Researcher: The target is the Klebsiella pilus assembly protein PilZ: MVQRRRDPRFRLRHEHEFFCHGRHKNGENYLFEIKDISDGGCALMTRSPNLKFLSHNAILKNAILALAEYGEITVDLVIKNVVMVTLDDNEKSDSYYQISCQFKFRHLDNKKRIEKVLLDLIMEAKRKKRV

The starting nanobody, numbered sequentially, is: QVQLVESGGGLAQAGGSLRLSCAASGRTLSRSPRAWFRQPPGKEREFVAAGVGSGAYTYYADSVKGRFTISRDNAKNTVYLQMNSLKPEDTAVYYCAAHAFGLIRNPDDYRYWGQGTQVTVSS

In silico complex, binder last:
């Protein structure tokens, strides 16, 4: 039986306004928009080019996922990839950095909270379709 | 679009207090990061304070920590900066900012800005 990873990802829209923020040990206070979320990870977005602290397998300890009406969830993030994303036919004027992260949970309750948030997002999106 | 309007600036004596307000209109910003920056005469704009997570998490520049307090009234879509124990070096144009996607302390990482309000602190 083959496990597929694409099904649990939920792509967020601007109205969700989910953010990831915290303080890196180097003193930087970061804040990134959450682009998508799954039970195992998330994609973050930023316009900031100052991302040297986000090397492959770097860990953002005690990152805070601010999930709007679902509250805040603290999690460690393992950085897997940072890539520049260029929007359509706008050359570099609307470029963003996408940061792919895996969750590392210190407390299993927070894993369950993320799973519940993901389920609620999926169910609400189904209810808002025209049917 | 979002419009930010600062108010509450003016003249204060050293040791005095002022309260700045930043009202947002247009799209609701109750979840977005809100921040205060200031530009002292002849200097670059510098970070003062920020609130994240509907105001639950706050960040301050070391120079204002313990003296300034950021707060938020989400029902009014308004952010406040309570400035106590004012010093002449707090003299600056104060700007509110919203919608950061990067480093909280970096002004280049904020999308929306107000026009600024002058704060002058005399000796």
């Amino acid at each position: 039986m083959v496990q597929r990873r694409r099904d649990p990802r939920f792509r967020l829209r601007h109205e969700h306004e989910f953010f990831c923020h915290g303080r890196h040990k180097n003193g930087e206070n970061y804040l990134f928009e959450i682009k998508d979320i799954s039970d195992g990870g998330c994609a973050l977005m930023t316009r900031s080019p100052n991302l040297k602290f986000l090397s492959h397998n770097a860990i953002l300890k005690n990152a805070i996922l601010a999930l709007a009406e679902y509250g805040e969830i603290t999690v460690d993030l393992v950085i897997k990839n940072v890539v520049m994303v260029t929007l359509d036919d706008n050359e570099k004027s609307d470029s963003y950095y996408q940061i792919s992260c895996q969750f590392k949970f210190r407390h299993l309750d927070n894993k369950k909270r993320i799973e519940k948030v993901l389920l609620d997002l999926i169910m609400e999106a189904k209810r808002k379709k025209r049917v | 679009q979002v419009q930010l309007v600062e108010s509450g600036g003016g003249l204060a004596q050293a040791g005095g207090s002022l309260r700045l307000s930043c009202a947002a209109s247009g799209r609701t910003l109750s979840r977005s990061p809100r921040a205060w920056f200031r530009q002292p005469p002849g200097k670059e704009r510098e970070f003062v304070a920020a609130g994240v997570g509907s105001g639950a998490y706050t960040y301050y520049a070391d120079s204002v920590k313990g003296r300034f307090t950021i707060s938020r009234d989400n029902a009014k879509n308004t952010v406040y900066l309570q400035m106590n124990s004012l010093k002449p070096e707090d003299t600056a144009v104060y700007y509110c900012a919203a919608h950061a996607f990067g480093l909280i302390r970096n002004p280049d990482d904020y999308r929306y800005w107000g026009q600024g309000t002058q704060v002058t602190v005399s000796s």

Modeller: All structures and outcomes here come from computed predictions, not measurements.

Researcher: Does the R27I+I104F+D109N variant retain less affinity than the starting design, our baseline?

Modeller: Yes, it is predicted to retain far less. In the baseline's CDR3, Ile104 pairs its backbone with the target's Asn29 and packs against Tyr30 and Leu31, while Asp109 hydrogen-bonds to the target's Ser48. Arg27 in CDR1 makes no lasting contact. The variant has no reliable placement, and no single change can be blamed.

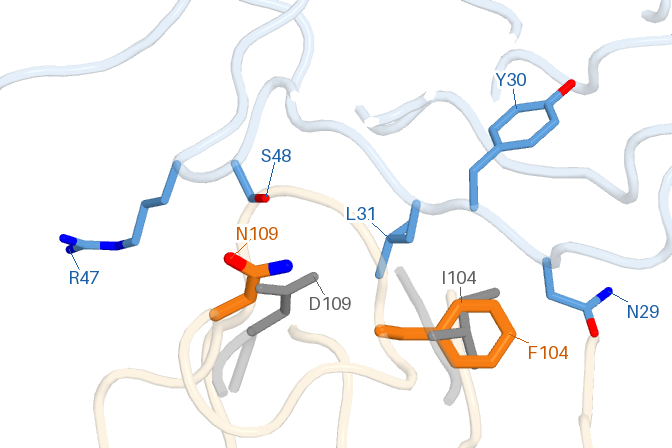
I104F and D109N near the target's Asn29, Tyr30, Leu31 and Ser48, with old side chains gray, new ones orange and target residues blue. Here and below, any dashes link polar atoms that lie close in one sampled model; the text goes by what most predictions agree on, which may be fewer bonds.

Researcher: I only have budget for variants that improve binding. Does Y57E+I104T qualify?

Modeller: It doesn't; predicted binding drops steeply. Tyr57 in CDR2 rests against the target's Glu72, which could repel a glutamate, and threonine offers less hydrophobic surface than Ile104. Either might explain why no convincing complex forms.

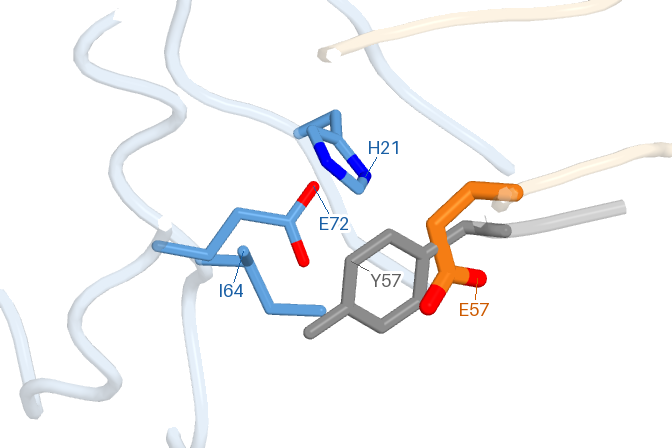
Y57E beside the target's His21, Ile64 and Glu72.

Researcher: How does G102W bind compared with the baseline?

Modeller: Much more weakly, by prediction. Gly102 in CDR3 hydrogen-bonds backbone to backbone with the target's Leu31. With tryptophan the pose becomes uncertain, probably because so large a ring cannot fit where the chains run this close.

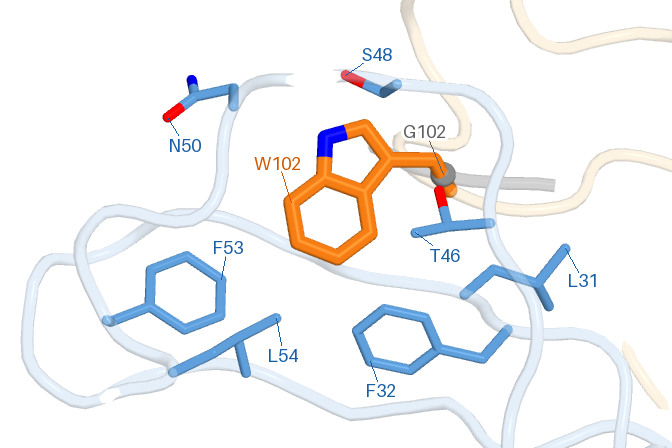
G102W among the target's Leu31, Phe32, Ser48 and Phe53.

Researcher: Is binding better after Y59F, or not?

Modeller: No, it is predicted to be worse. Tyr59 in CDR2 hydrogen-bonds to the target's His21. Phenylalanine lacks the hydroxyl and leaves no dependable pose, suggesting that the polar tip is useful here.

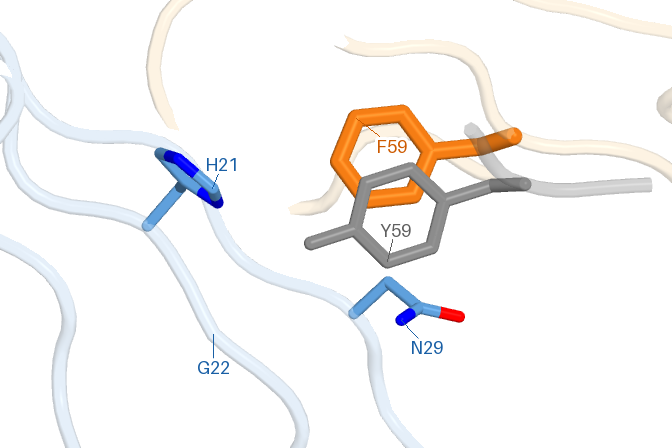
Y59F near the target's His21 and Asn29.

Researcher: Would F101L be preferred over the baseline?

Modeller: No; they are expected to bind about equally. Phe101 in CDR3 lies against the target's Phe19 and Glu33. Leucine trades Phe19 for Thr46, keeps the backbone bonds to Thr46 and Arg47, and adds another to Ser48. The binder's Arg31 and Ser32 also gain backbone bonds to the target's Glu17. The ring seems dispensable, but we keep the baseline.

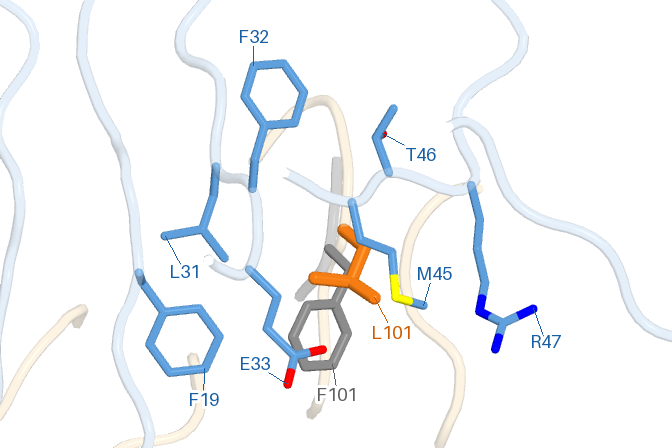
F101L among the target's Phe19, Glu33, Thr46 and Arg47.

Researcher: Does P33A make this a better binder?

Modeller: Yes, it is predicted to. Pro33 in CDR1 packs against the target's Leu31. Alanine only grazes it, but the binder's Ser32 now meets the target's Phe19. Removing proline's constraint may let the loop settle better. This becomes the baseline.

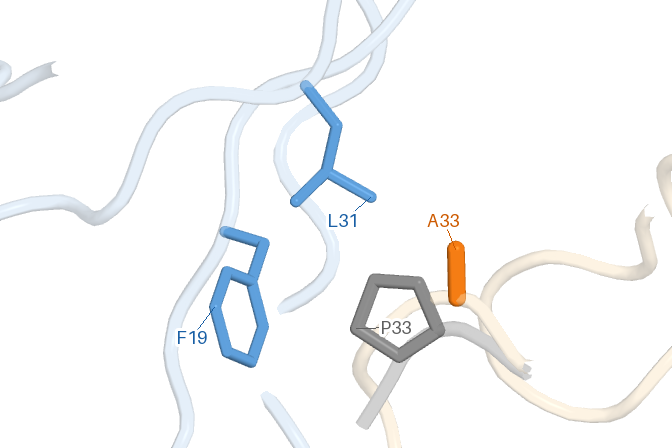
P33A beside the target's Phe19 and Leu31.

Researcher: Does L29Y+Y59Q+G102M retain less affinity?

Modeller: Yes, far less in the prediction. In the baseline, Leu29 in CDR1 brushes the target's Glu17, Tyr59 now leans on its Asn29, and Gly102 bonds to its Leu31. The variant cannot be placed reliably. Crowding at 102 is plausible, though the other changes could contribute.

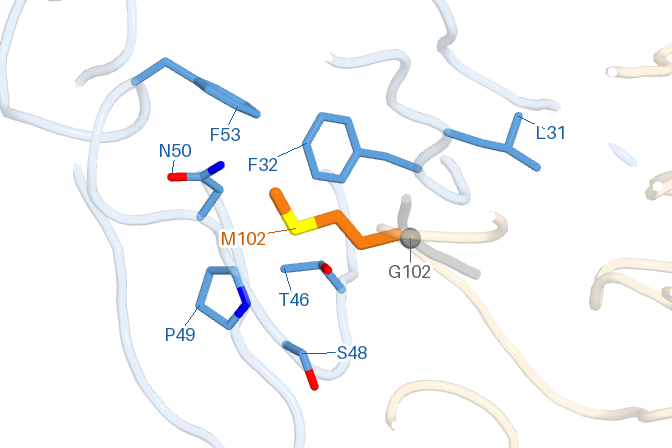
G102M near the target's Leu31, Phe32, Ser48 and Phe53.

Researcher: Does R31Y+I104T earn a place in my budget?

Modeller: It doesn't; computed binding falls sharply. Arg31 in CDR1 lies against the target's Phe19 and Ala68, with a backbone bond to Glu17, and Ile104 covers the target's Asn29 to Leu31. No clear pose survives. I104T again accompanies a large loss, but again it has company.

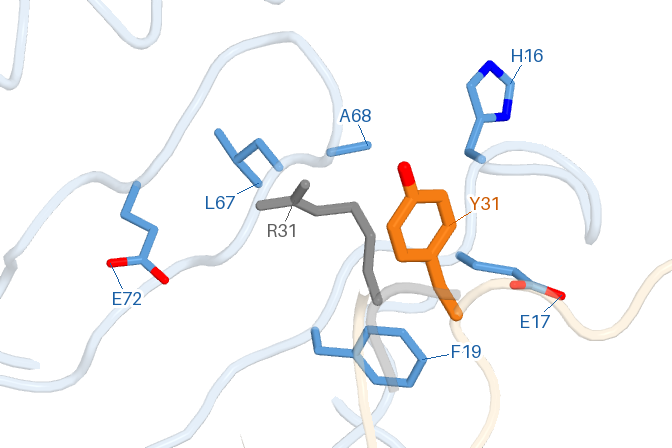
R31Y near the target's Glu17, Phe19 and Ala68.

Researcher: Describe how G102L binds relative to the baseline.

Modeller: It is predicted to bind more weakly. Leucine keeps glycine's backbone bond to the target's Leu31 and adds packing on Phe32, Ser48, Asn50 and Phe53. The binder's Asp109 gains a hydrogen bond to the target's Asn50, but Phe101 loses its backbone pairing with the target's Arg47. A side chain here may displace the loop, costing more than the added contacts repay.

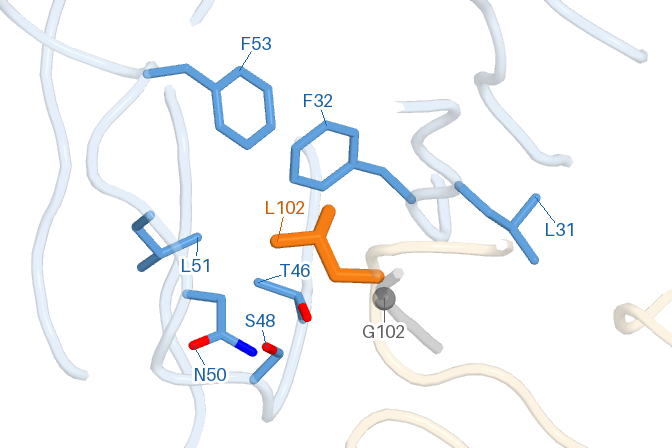
G102L among the target's Leu31, Phe32, Ser48, Asn50 and Phe53.

Researcher: Is binding better after I104S?

Modeller: No, the prediction is much worse, with no trustworthy pose. This isolates position 104. Serine could still offer a backbone bond to the target's Asn29, so the likely loss is isoleucine's hydrophobic packing over Tyr30 and Leu31.

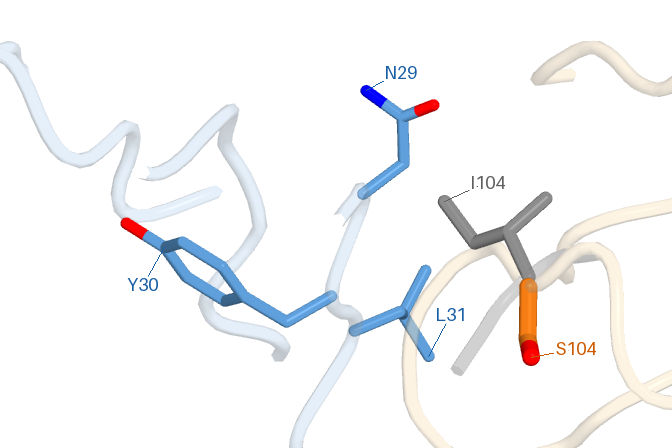
I104S, laid onto the earlier design's pose, beside the target's Asn29, Tyr30 and Leu31.

Researcher: Would Y57F+F101L be preferred for engaging the target?

Modeller: Yes, it is modelled to bind better. Phe57 packs on the target's His21, Ile64 and Glu72 just as tyrosine does, so the hydroxyl looks unnecessary. Leu101 gives up phenylalanine's contacts with the target's Arg47, keeps the backbone bond to Thr46, and nestles against Phe32, Glu33, Met45 and Thr46. F101L alone was neutral before P33A, so the credit cannot be divided. Both changes join the baseline.

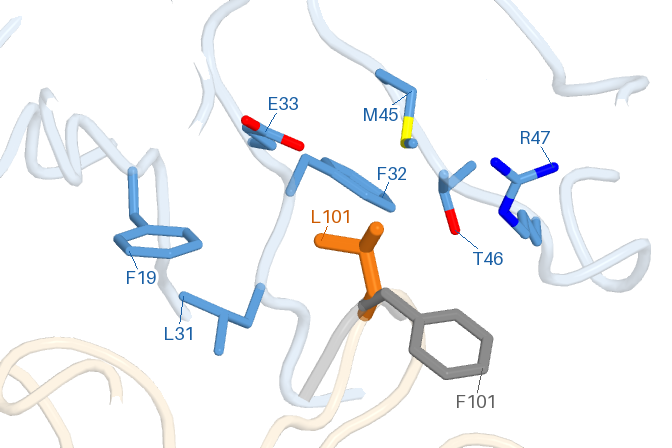
F101L among the target's Phe32, Glu33, Met45, Thr46 and Arg47.

Researcher: Does S32Y+L103V make a better binder?

Modeller: No, a far worse one by prediction. Ser32 touches the target's Phe19, and Leu103 in CDR3 spans its Glu28, Tyr30, Asn50 and Phe53. Tyrosine may crowd the former site, or valine may fall short in the latter; the pose is too uncertain to tell.

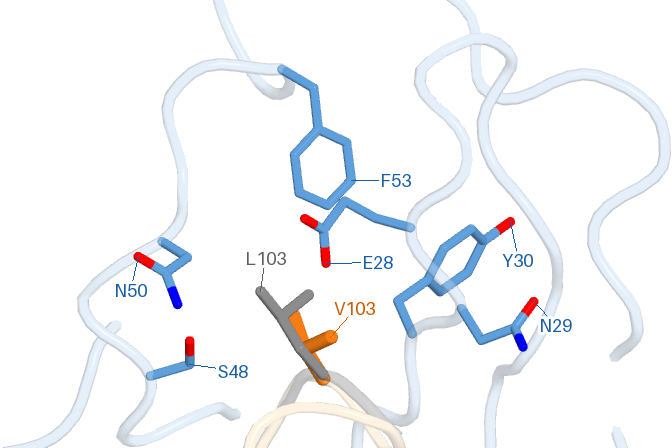
L103V near the target's Glu28, Tyr30, Asn50 and Phe53.

Researcher: Does V52I+G55L+R105Q retain less affinity than the baseline?

Modeller: No, it is predicted to hold more. In CDR2, Ile52 keeps valine's contact with the target's His21 and also reaches Leu31, while position 55 makes no stable contact either way. In CDR3, Gln105 still packs on the target's Asn29, losing arginine's hydrogen bond there but removing a positive charge near the target's Arg23. Leu101 regains the target's Arg47, though Tyr59 loses its bond to His21 and Leu103 leaves Asn50. Fuller packing and less repulsion could both help. All three changes carry forward.

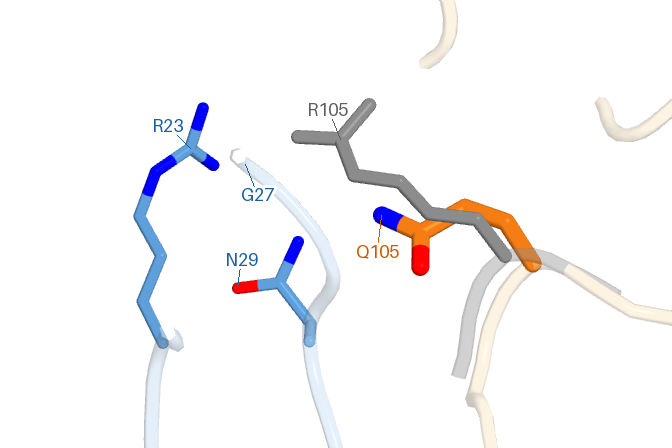
R105Q near the target's Arg23 and Asn29.

Researcher: On the same budget, does L29S+R34M qualify?

Modeller: It doesn't; predicted binding goes down. Leu29 now packs against the target's His14 and Glu17, and serine swaps that for a hydrogen bond to Glu17. The binder's Arg31 gains a salt bridge to the same glutamate, while Ser30 loses its backbone bond there. The polar gains may not repay the lost packing. Position 34 in CDR1 has no persistent target contact, but could affect the loop's shape.

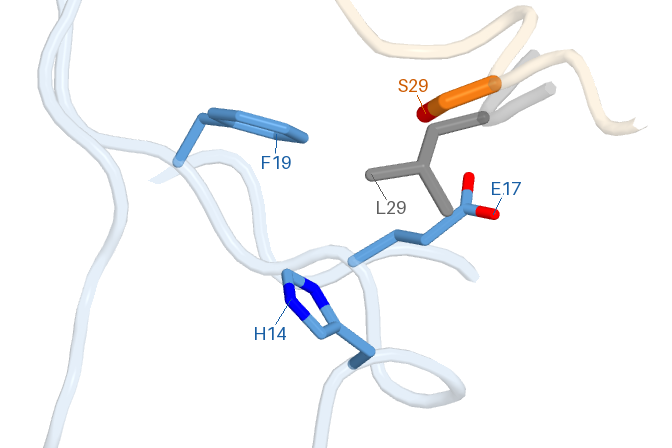
L29S beside the target's His14, Glu17 and Phe19.

Researcher: How does S32Y+L103V bind compared with this newer baseline?

Modeller: More weakly, in the prediction, although this time it can be placed. Tyr32 keeps serine's contact with the target's Phe19 and adds Glu17, but the binder's Leu29, Ser30 and Arg31 lose packing or backbone bonds to that glutamate. Val103 keeps the target's Glu28 and Phe53 and loses Tyr30. Both a disturbed CDR1 and a shorter reach could matter.

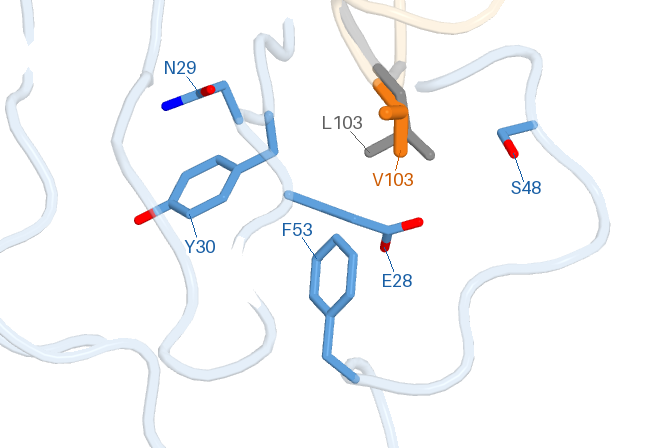
L103V beside the target's Glu28, Tyr30 and Phe53.

Researcher: Is binding better after F57K, or not?

Modeller: Not better; it is predicted to be about unchanged. Lysine keeps the ring's contact with the target's His21 but loses Ile64 and Glu72, and Leu101 slips off the target's Phe32. The contacts don't explain why this costs so little. Phe57 stays.

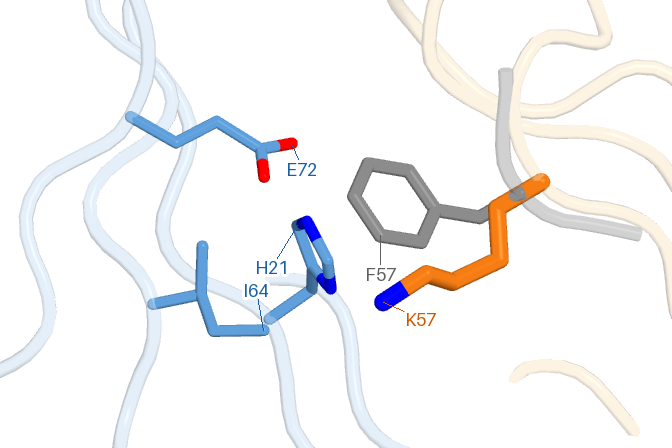
F57K near the target's His21, Ile64 and Glu72.

Researcher: Which design is best overall?

Modeller: The one carrying P33A+V52I+G55L+Y57F+F101L+R105Q, which has a confidently modelled interface and is predicted to bind far better than the start: QVQLVESGGGLAQAGGSLRLSCAASGRTLSRSARAWFRQPPGKEREFVAAGIGSLAFTYYADSVKGRFTISRDNAKNTVYLQMNSLKPEDTAVYYCAAHALGLIQNPDDYRYWGQGTQVTVSS

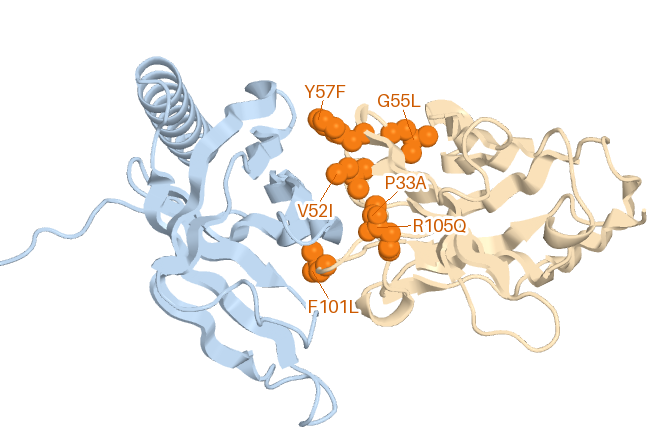
The whole final complex, with the target pale blue, the binder pale orange and side chains that differ from the start as orange spheres.

Researcher: What does this target want from a binder?

Modeller: The predictions favor a CDR3 that pairs its backbone with the target's Asn29 to Leu31 strand. That goes with glycine at binder position 102, isoleucine at 104, and leucines at 101 and 103 against the target's Phe32 and Tyr30 respectively, though phenylalanine also serves at 101.

Around this core, they favor alanine over proline at 33, and a CDR1 that keeps Leu29 and a small Ser32 along the target's His14, Glu17 and Phe19. In CDR2, Tyr59 is worth keeping, while 57 accepts phenylalanine or lysine. Isoleucine at 52 and neutral glutamine at 105, near the target's Arg23, are supported only as part of a combination.

The clearest things to avoid are bulk at 102, a small polar residue at 104, and removing the hydroxyl at 59.